Minibinder design against an Olsenella plasmid stabilization system protein

The target is a plasmid stabilization system protein from Olsenella.

Target sequence: MPSTRGSHGMARLLFAEQFIDDAEAIYTPRLASRLERILRMVESFPLSGSSDLPDSIRRVHGDGTRKCSLPPFDLIYEYDEKDDAVTLMGIIPQRRMW

Starting binder sequence: NNKENRLTPAQRAAFVKRIKELKKEIKADPAPKSSTVVDVINMVKELQRRSGYLVAEEFYIYLELNQIAHRAAIREALAQ

Structure prediction before any mutation:
């Protein structure tokens, strides 16, 4: 499990343009609080997100792509284990994922 | 053309420093104008566009500024 603190501190978070645009489009003060909590979790535990994604998303973003639930949205990110870096790629309505 | 406007590491650091200074000024103001806060939000978006990324601290600044802008807009609407 990647959550052993002895070998992993916190991943670098990088934010793609599409993620920023998605966050702006759905912004509320409540979303900001929820986003911060999820981002801190992913920063500490980058493998905690689900890799159960539609092929259409996996094909575009690659094999390291994962999601976290942020109802009614999913937060999409990629984790690069070699660089210990998470790139936040987008926020997609859960209805549109499938 | 965005290629001509890409930031060097030193330029990126200076851009981040300017954003932090403006955020400090906004937070010191008891009633900042929403337009002033939105201008700084747009600077953070420009930082992402010109460097290709934000890091966590910069994204958290973006979220905080959006909250401040939201409150300012409500305040202004109630005042007419």
């Amino acid at each position: 499990m990647p959550s052993t603190r002895g070998s992993h501190g916190m991943a670098r978070l990088l934010f793609a343009e599409q993620f920023i645009d998605d966050a702006e489009a759905i912004y509320t003060p409540r979303l900001a609080s929820r986003l911060e909590r999820i981002l801190r979790m992913v920063e500490s535990f980058p493998l905690s997100g689900s890799s159960d994604l539609p092929d259409s998303i996996r094909r575009v973003h690659g094999d390291g792509t994962r999601k976290c639930s942020l109802p009614p949205f999913d937060l999409i990110y990629e984790y690069d284990e070699k660089d210990d870096a998470v790139t936040l790629m987008g926020i997609i309505p859960q209805r549109r994922m499938w | 053309n965005n290629k001509e406007n890409r930031l060097t590491p030193a330029q990126r650091a200076a851009f981040v420093k300017r954003i932090k200074e403006l955020k400090k000024e906004i937070k010191a103001d008891p009633a900042p104008k929403s337009s002033t806060v939105v201008d700084v939000i747009n600077m953070v978006k420009e930082l992402q566009r010109r460097s290709g990324y934000l890091v966590a601290e910069e994204f958290y600044i973006y979220l905080e500024l959006n909250q401040i802008a939201h409150r300012a807009a409500i305040r202004e609407a109630l005042a007419q």

All structures here are modeled, so every effect on binding is a prediction and not a measurement.

Trial 1 makes p.Leu54Trp/p.Tyr62Phe in the starting binder and is expected to reduce affinity sharply. Binder Leu54, in a loop, normally rests against target Phe15 and Ile20 and forms a main-chain hydrogen bond with Phe15, while binder Tyr62 meets target Ile20 from helix 3. The variant cannot be placed reliably on the target. Tryptophan may be too bulky for the site, but its effect cannot be separated from the loss of the tyrosine hydroxyl.

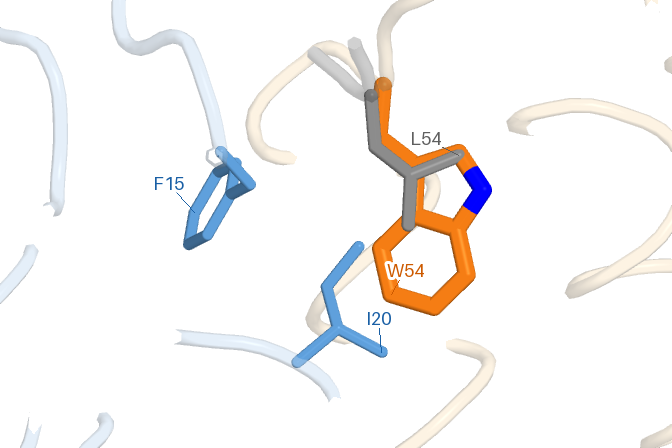
Binder p.Leu54Trp beside target Phe15 and Ile20, with the old side chain in gray, the new one in orange and target residues in blue. These views use one predicted model apiece and draw its polar contacts as dashes; the discussion ignores those that don't recur across predictions.

Trial 2, p.Leu54Asp/p.Tyr60Glu, is computed to be strongly unfavorable, and no dependable binding mode emerges. Aspartate brings a charge to the nonpolar target residues Phe15 and Ile20, and glutamate replaces a binder ring that lay against target Glu36. Either burying a charge or pairing two acids could account for the loss.

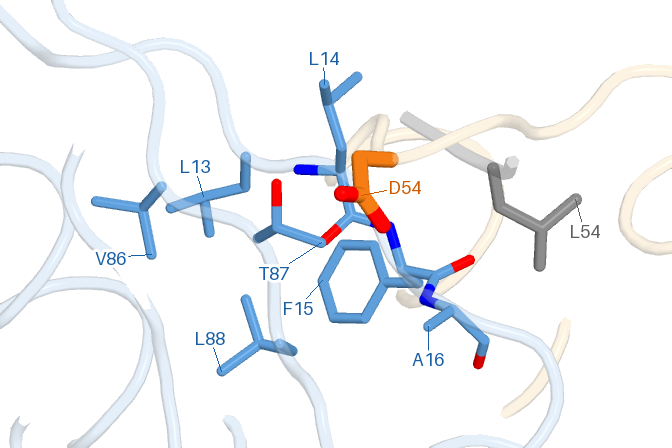
Binder p.Leu54Asp, overlaid on the earlier pose, with target residues including Leu13, Leu14, Phe15 and Ala16.

In trial 3, p.Gly52Asp is expected to reduce affinity greatly. This binder loop position only grazes target Phe15, before and after. Elsewhere, binder His70 loses target Pro29, while binder Tyr62 gains a hydrogen bond to target Glu24 and binder Gln67 settles against target Tyr27. These shifts do not explain the penalty. The loop may need a backbone conformation that glycine adopts more easily.

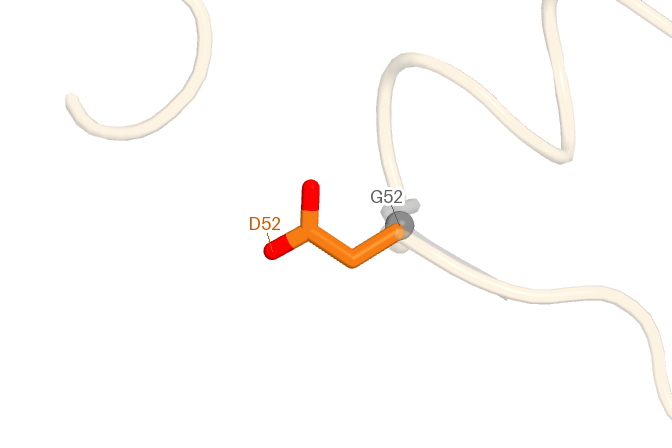
Binder p.Gly52Asp, with no target residue near enough to be drawn.

Trial 4 introduces p.Tyr60Trp, which is computed to be roughly neutral. The larger ring on binder helix 3 keeps target Glu36 and also reaches Leu39, but binder Leu63 loses its contact with target Ala32. The gain and loss may cancel, and the starting sequence remains the working design.

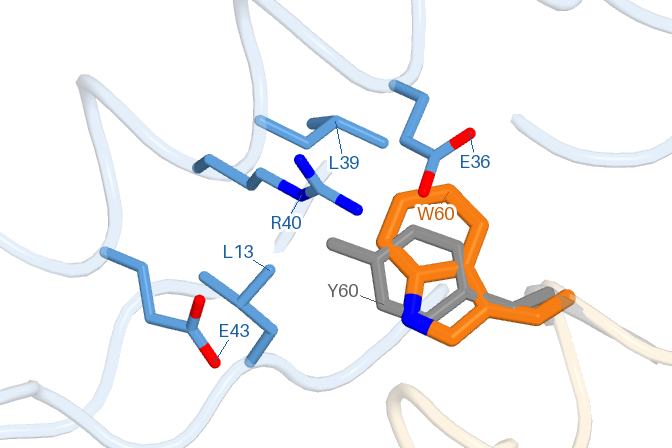
Binder p.Tyr60Trp among target Leu13, Glu36, Leu39, Arg40 and Glu43.

Trial 5 combines p.Lys45Ile/p.Phe59His and is computed to be highly unfavorable. In the working design, Lys45 on binder helix 2 forms a salt bridge with target Glu24, and Phe59 on helix 3 nestles among target Phe15, Phe19, Ile20 and Leu39. The variant has no trustworthy bound model. Isoleucine cannot form the salt bridge and histidine is rather polar for that hydrophobic pocket, so either mutation could be responsible.

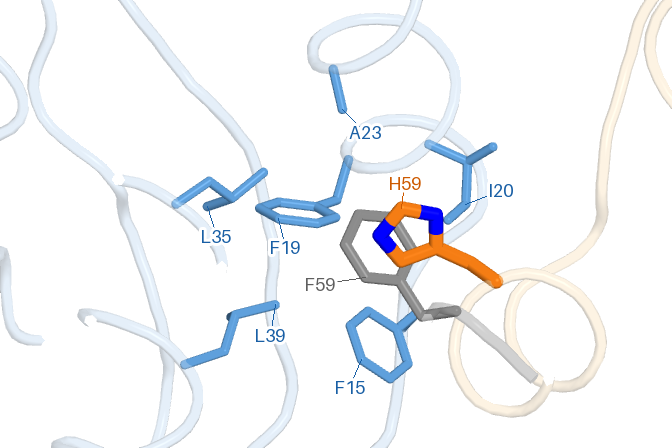
Binder p.Phe59His with target Phe15, Phe19, Ile20, Ala23, Leu35 and Leu39.

With p.His70Tyr, trial 6 is expected to enhance affinity. Histidine at this position on binder helix 3 touches target Pro29, whereas tyrosine lies against both Pro29 and Tyr27. The larger aromatic ring plausibly covers more of this target loop. The mutation enters the working design.

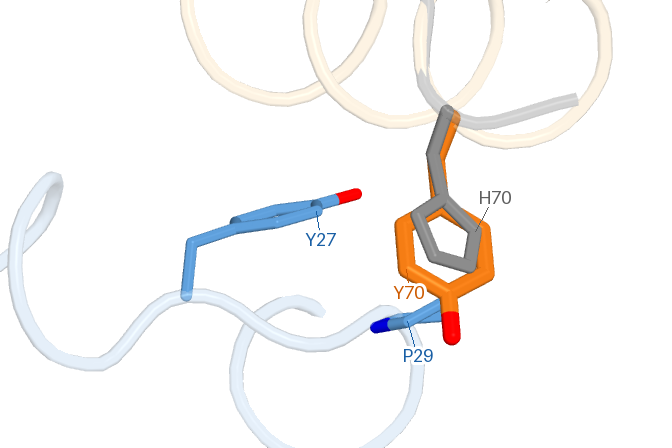
Binder p.His70Tyr next to target Tyr27 and Pro29.

Trial 7, p.Ala56Ile, is expected to reduce affinity substantially. Alanine on binder helix 3 contacts target Leu13, and isoleucine extends to Leu39 and Arg40 as well. Among other rearrangements, however, binder Leu54 loses its main-chain hydrogen bond with target Phe15, and binder Asn66 leaves target Tyr27. The branched side chain probably acts as a wedge, adding local contact while disturbing the wider fit.

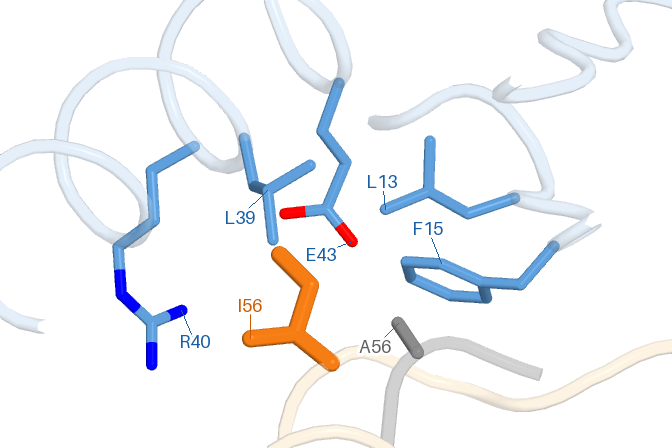
Binder p.Ala56Ile with target Leu13, Phe15, Leu39, Arg40 and Glu43.

In trial 8, p.Leu54Glu is computed to be strongly unfavorable. Leucine lay against target Phe15 and Ile20, and with glutamate the binder's placement becomes uncertain. Because this mutation comes alone, it isolates binder position 54. The likely cause is that a carboxylate must shed water to sit on this nonpolar patch and receives little in return.

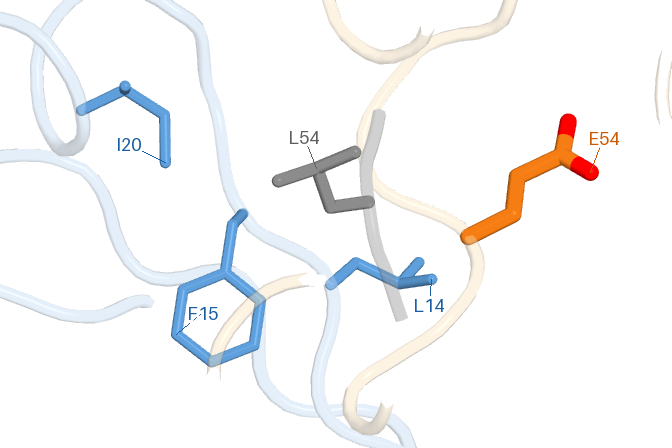
Binder p.Leu54Glu, overlaid on the earlier pose, near target Leu14, Phe15 and Ile20.

Trial 9 makes p.Val55Ile and is expected to reduce affinity. Both residues at this binder loop position merely brush the target strand at Leu13, Leu14 and Phe15. The extra carbon adds no real packing, and the contacts leave the decline unexplained.

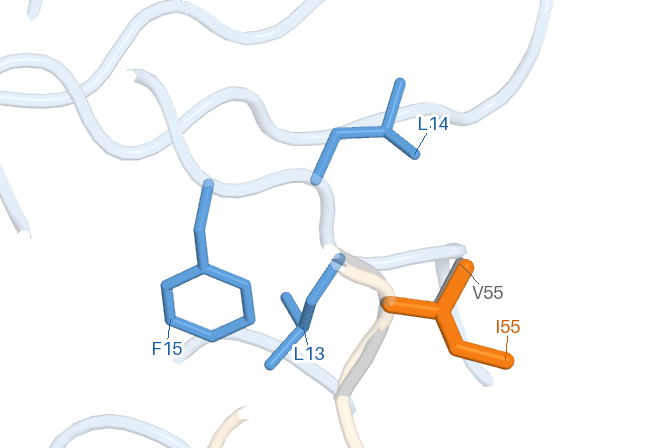
Binder p.Val55Ile alongside target Leu13, Leu14 and Phe15.

The pair in trial 10, p.Val55Asp/p.Asn66Ile, is computed to be favorable. Binder Asp55 stays at the margin of the interface. On helix 3, binder Ile66 keeps the contact that asparagine made with target Tyr27 and adds Glu24. Binder Tyr62 also gains a hydrogen bond to target Glu24, while binder Gln67 loses its backbone hydrogen bond to target Tyr27. Better nonpolar packing by isoleucine is a reasonable explanation, although neither mutation is tested alone. Both are carried forward.

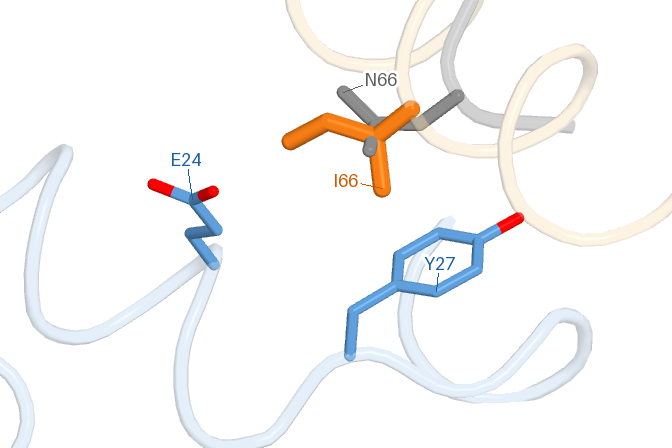
Binder p.Asn66Ile beside target Glu24 and Tyr27.

Trial 11 introduces p.Gln48His/p.Leu54Asn and is expected to reduce affinity severely. Gln48 on binder helix 2 normally hydrogen-bonds to the backbone of target Phe15 and lies against Glu17 and Ile20, while binder Leu54 also engages Phe15 and Ile20. The variant yields no reliable complex. Histidine may miss the hydrogen bond, or asparagine may be too polar for the patch, and their shares are unknown.

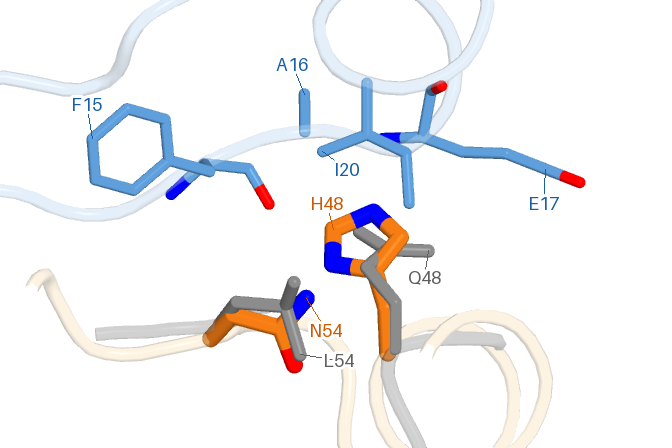
Binder p.Gln48His/p.Leu54Asn, overlaid on the earlier pose, with target Phe15, Ala16, Glu17 and Ile20.

In trial 12, p.Ser34Tyr/p.Tyr70His is expected to enhance affinity. Position 34 on binder helix 2 makes no lasting target contact as either residue. Binder Tyr70 by now touches only target Tyr27, and the restored histidine does the same. Binder Gln67 gains target Thr28, but binder Tyr53 and Ala56 lose target Leu14 and Leu13, and the main-chain bond from binder Leu54 to target Phe15 disappears. The contacts do not account for the improvement. Both mutations join the working design, undoing the change from trial 6.

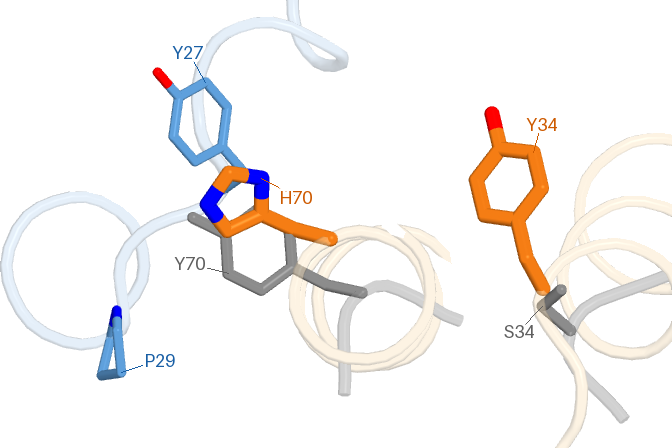
Binder p.Ser34Tyr/p.Tyr70His, with target Tyr27 and Pro29 drawn.

Trial 13, p.Leu63Ile, is computed to be favorable. This residue on binder helix 3 trades contact with target Leu35 for Ala32. Binder Tyr53, Leu54 and Ala56 recover their lost interactions with the target strand, although binder Lys45 gives up a salt bridge to target Asp21 and binder Gln67 leaves target Thr28. Branching closer to the backbone may seat the helix in a way that suits the neighboring loop. The mutation is kept.

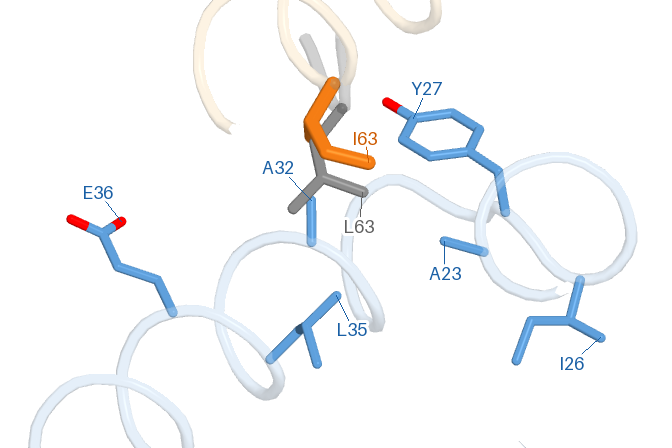
Binder p.Leu63Ile among target Ala23, Ile26, Tyr27, Ala32, Leu35 and Glu36.

Trial 14 combines p.Asp55Glu/p.Phe59Met and is expected to reduce affinity. The longer binder Glu55 forms a salt bridge with target Arg12. Binder Met59, however, retains only target Phe15 and Phe19, where phenylalanine also reached Ile20, Ala23, Leu35 and Leu39. Binder Gln48 and Leu54 both lose their hydrogen bonds to the backbone of target Phe15. An underfilled pocket may outweigh the new charge pair.

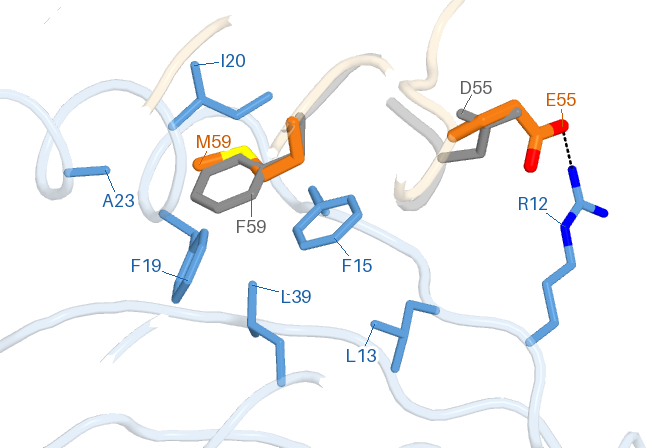
Binder p.Asp55Glu/p.Phe59Met with target residues including Arg12, Phe15, Phe19, Ile20 and Leu39.

In trial 15, p.Leu54Tyr/p.Tyr62Phe is computed to be very unfavorable. Binder Tyr54 preserves leucine's main-chain bond to target Phe15 and its contact with Ile20. Binder Phe62 still rests on target Ile20 but, lacking a hydroxyl, cannot hydrogen-bond to that residue's backbone or to Glu24. Those missing bonds offer an explanation, yet as in trial 1, a cost from the large ring at binder position 54 cannot be excluded.

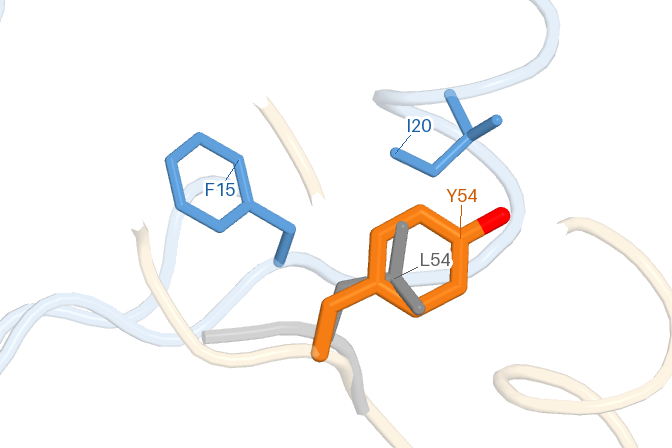
Binder p.Leu54Tyr next to target Phe15 and Ile20.

Trial 16 makes p.Phe59Met alone and is expected to reduce affinity sharply. Methionine again touches only target Phe15 and Phe19, binder Tyr53 leaves target Leu14, and binder Leu54 loses its main-chain bond. A slender, flexible side chain appears unable to fill the pocket as the flat ring does. The milder decline in trial 14 suggests that binder Glu55 partly compensates there.

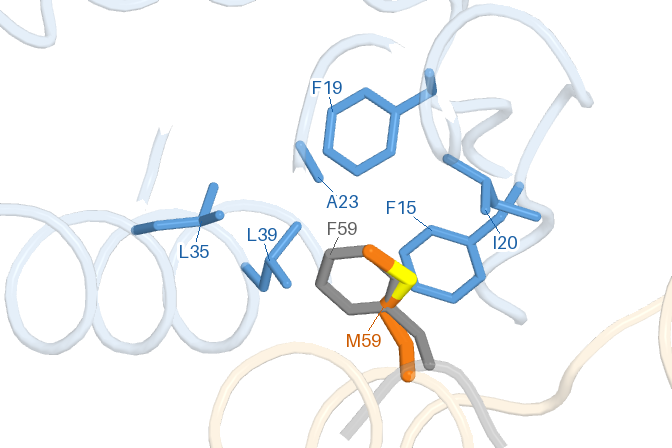
Binder p.Phe59Met among target Phe15, Phe19, Ile20, Ala23, Leu35 and Leu39.

Trial 17, p.Ile66Glu, is computed to be unfavorable. Glutamate keeps the contact with target Tyr27 but places a negative charge near target Glu24, against which isoleucine had rested. Binder Tyr62 also loses its hydrogen bond to the backbone of target Ile20, and binder Phe59 loses target Ala23. Repulsion between the acids probably loosens this part of the interface.

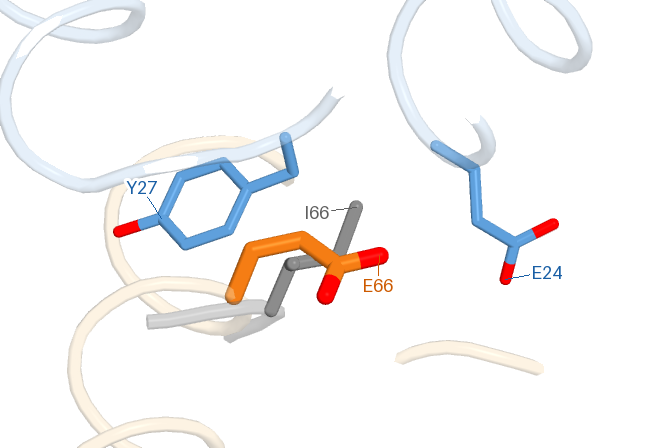
Binder p.Ile66Glu beside target Glu24 and Tyr27.

The best design overall is the working design from trial 13, which differs from the start by p.Ser34Tyr/p.Val55Asp/p.Leu63Ile/p.Asn66Ile. Its interface is modeled with confidence, and the mutations together are expected to enhance affinity greatly.

Final binder sequence: NNKENRLTPAQRAAFVKRIKELKKEIKADPAPKYSTVVDVINMVKELQRRSGYLDAEEFYIYIELIQIAHRAAIREALAQ

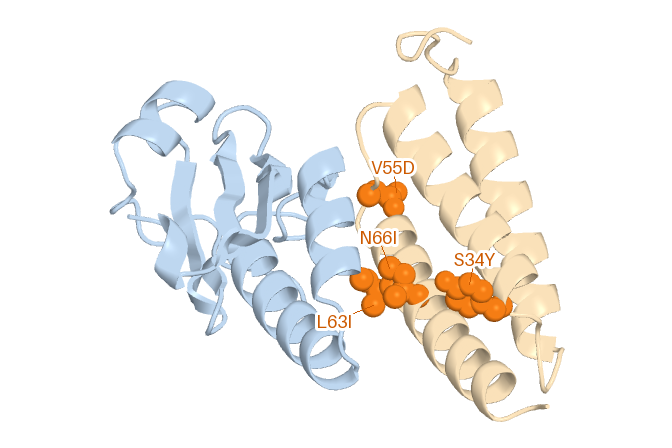
The whole final complex, with the target in pale blue, the binder in pale orange and the side chains that differ from the start as orange spheres.

The predictions favor a binder anchored by phenylalanine at position 59, filling the target pocket of Phe15, Phe19, Ile20, Ala23, Leu35 and Leu39. Beside it they favor leucine at binder position 54, which covers target Ile20 and, along with binder Gln48, hydrogen-bonds to the backbone of target Phe15. Binder Tyr53 and a small Ala56 meet the same target strand, and glycine is preferred to aspartate at binder position 52.

Along binder helix 3, the models favor isoleucine at 63 against target Ala32 and a nonpolar side chain such as isoleucine at 66 against target Glu24 and Tyr27. The best model also pairs target Glu24 with the charge of binder Lys45 and the hydroxyl of binder Tyr62, though neither is tested alone. Binder position 60 accepts tyrosine or tryptophan, and position 70 takes histidine or tyrosine depending on context. Binder Tyr34 and Asp55 arrive in favorable pairs, so their individual value is unknown.

The predictions argue against an acid at binder position 54 or 66, added bulk at 56, and replacing the phenyl ring at 59. Less directly, they also discourage asparagine or a large aromatic at 54 and removing the hydroxyl at 62. A new local contact is not expected to help when it comes at the expense of the fit in the hydrophobic pocket and along the target strand.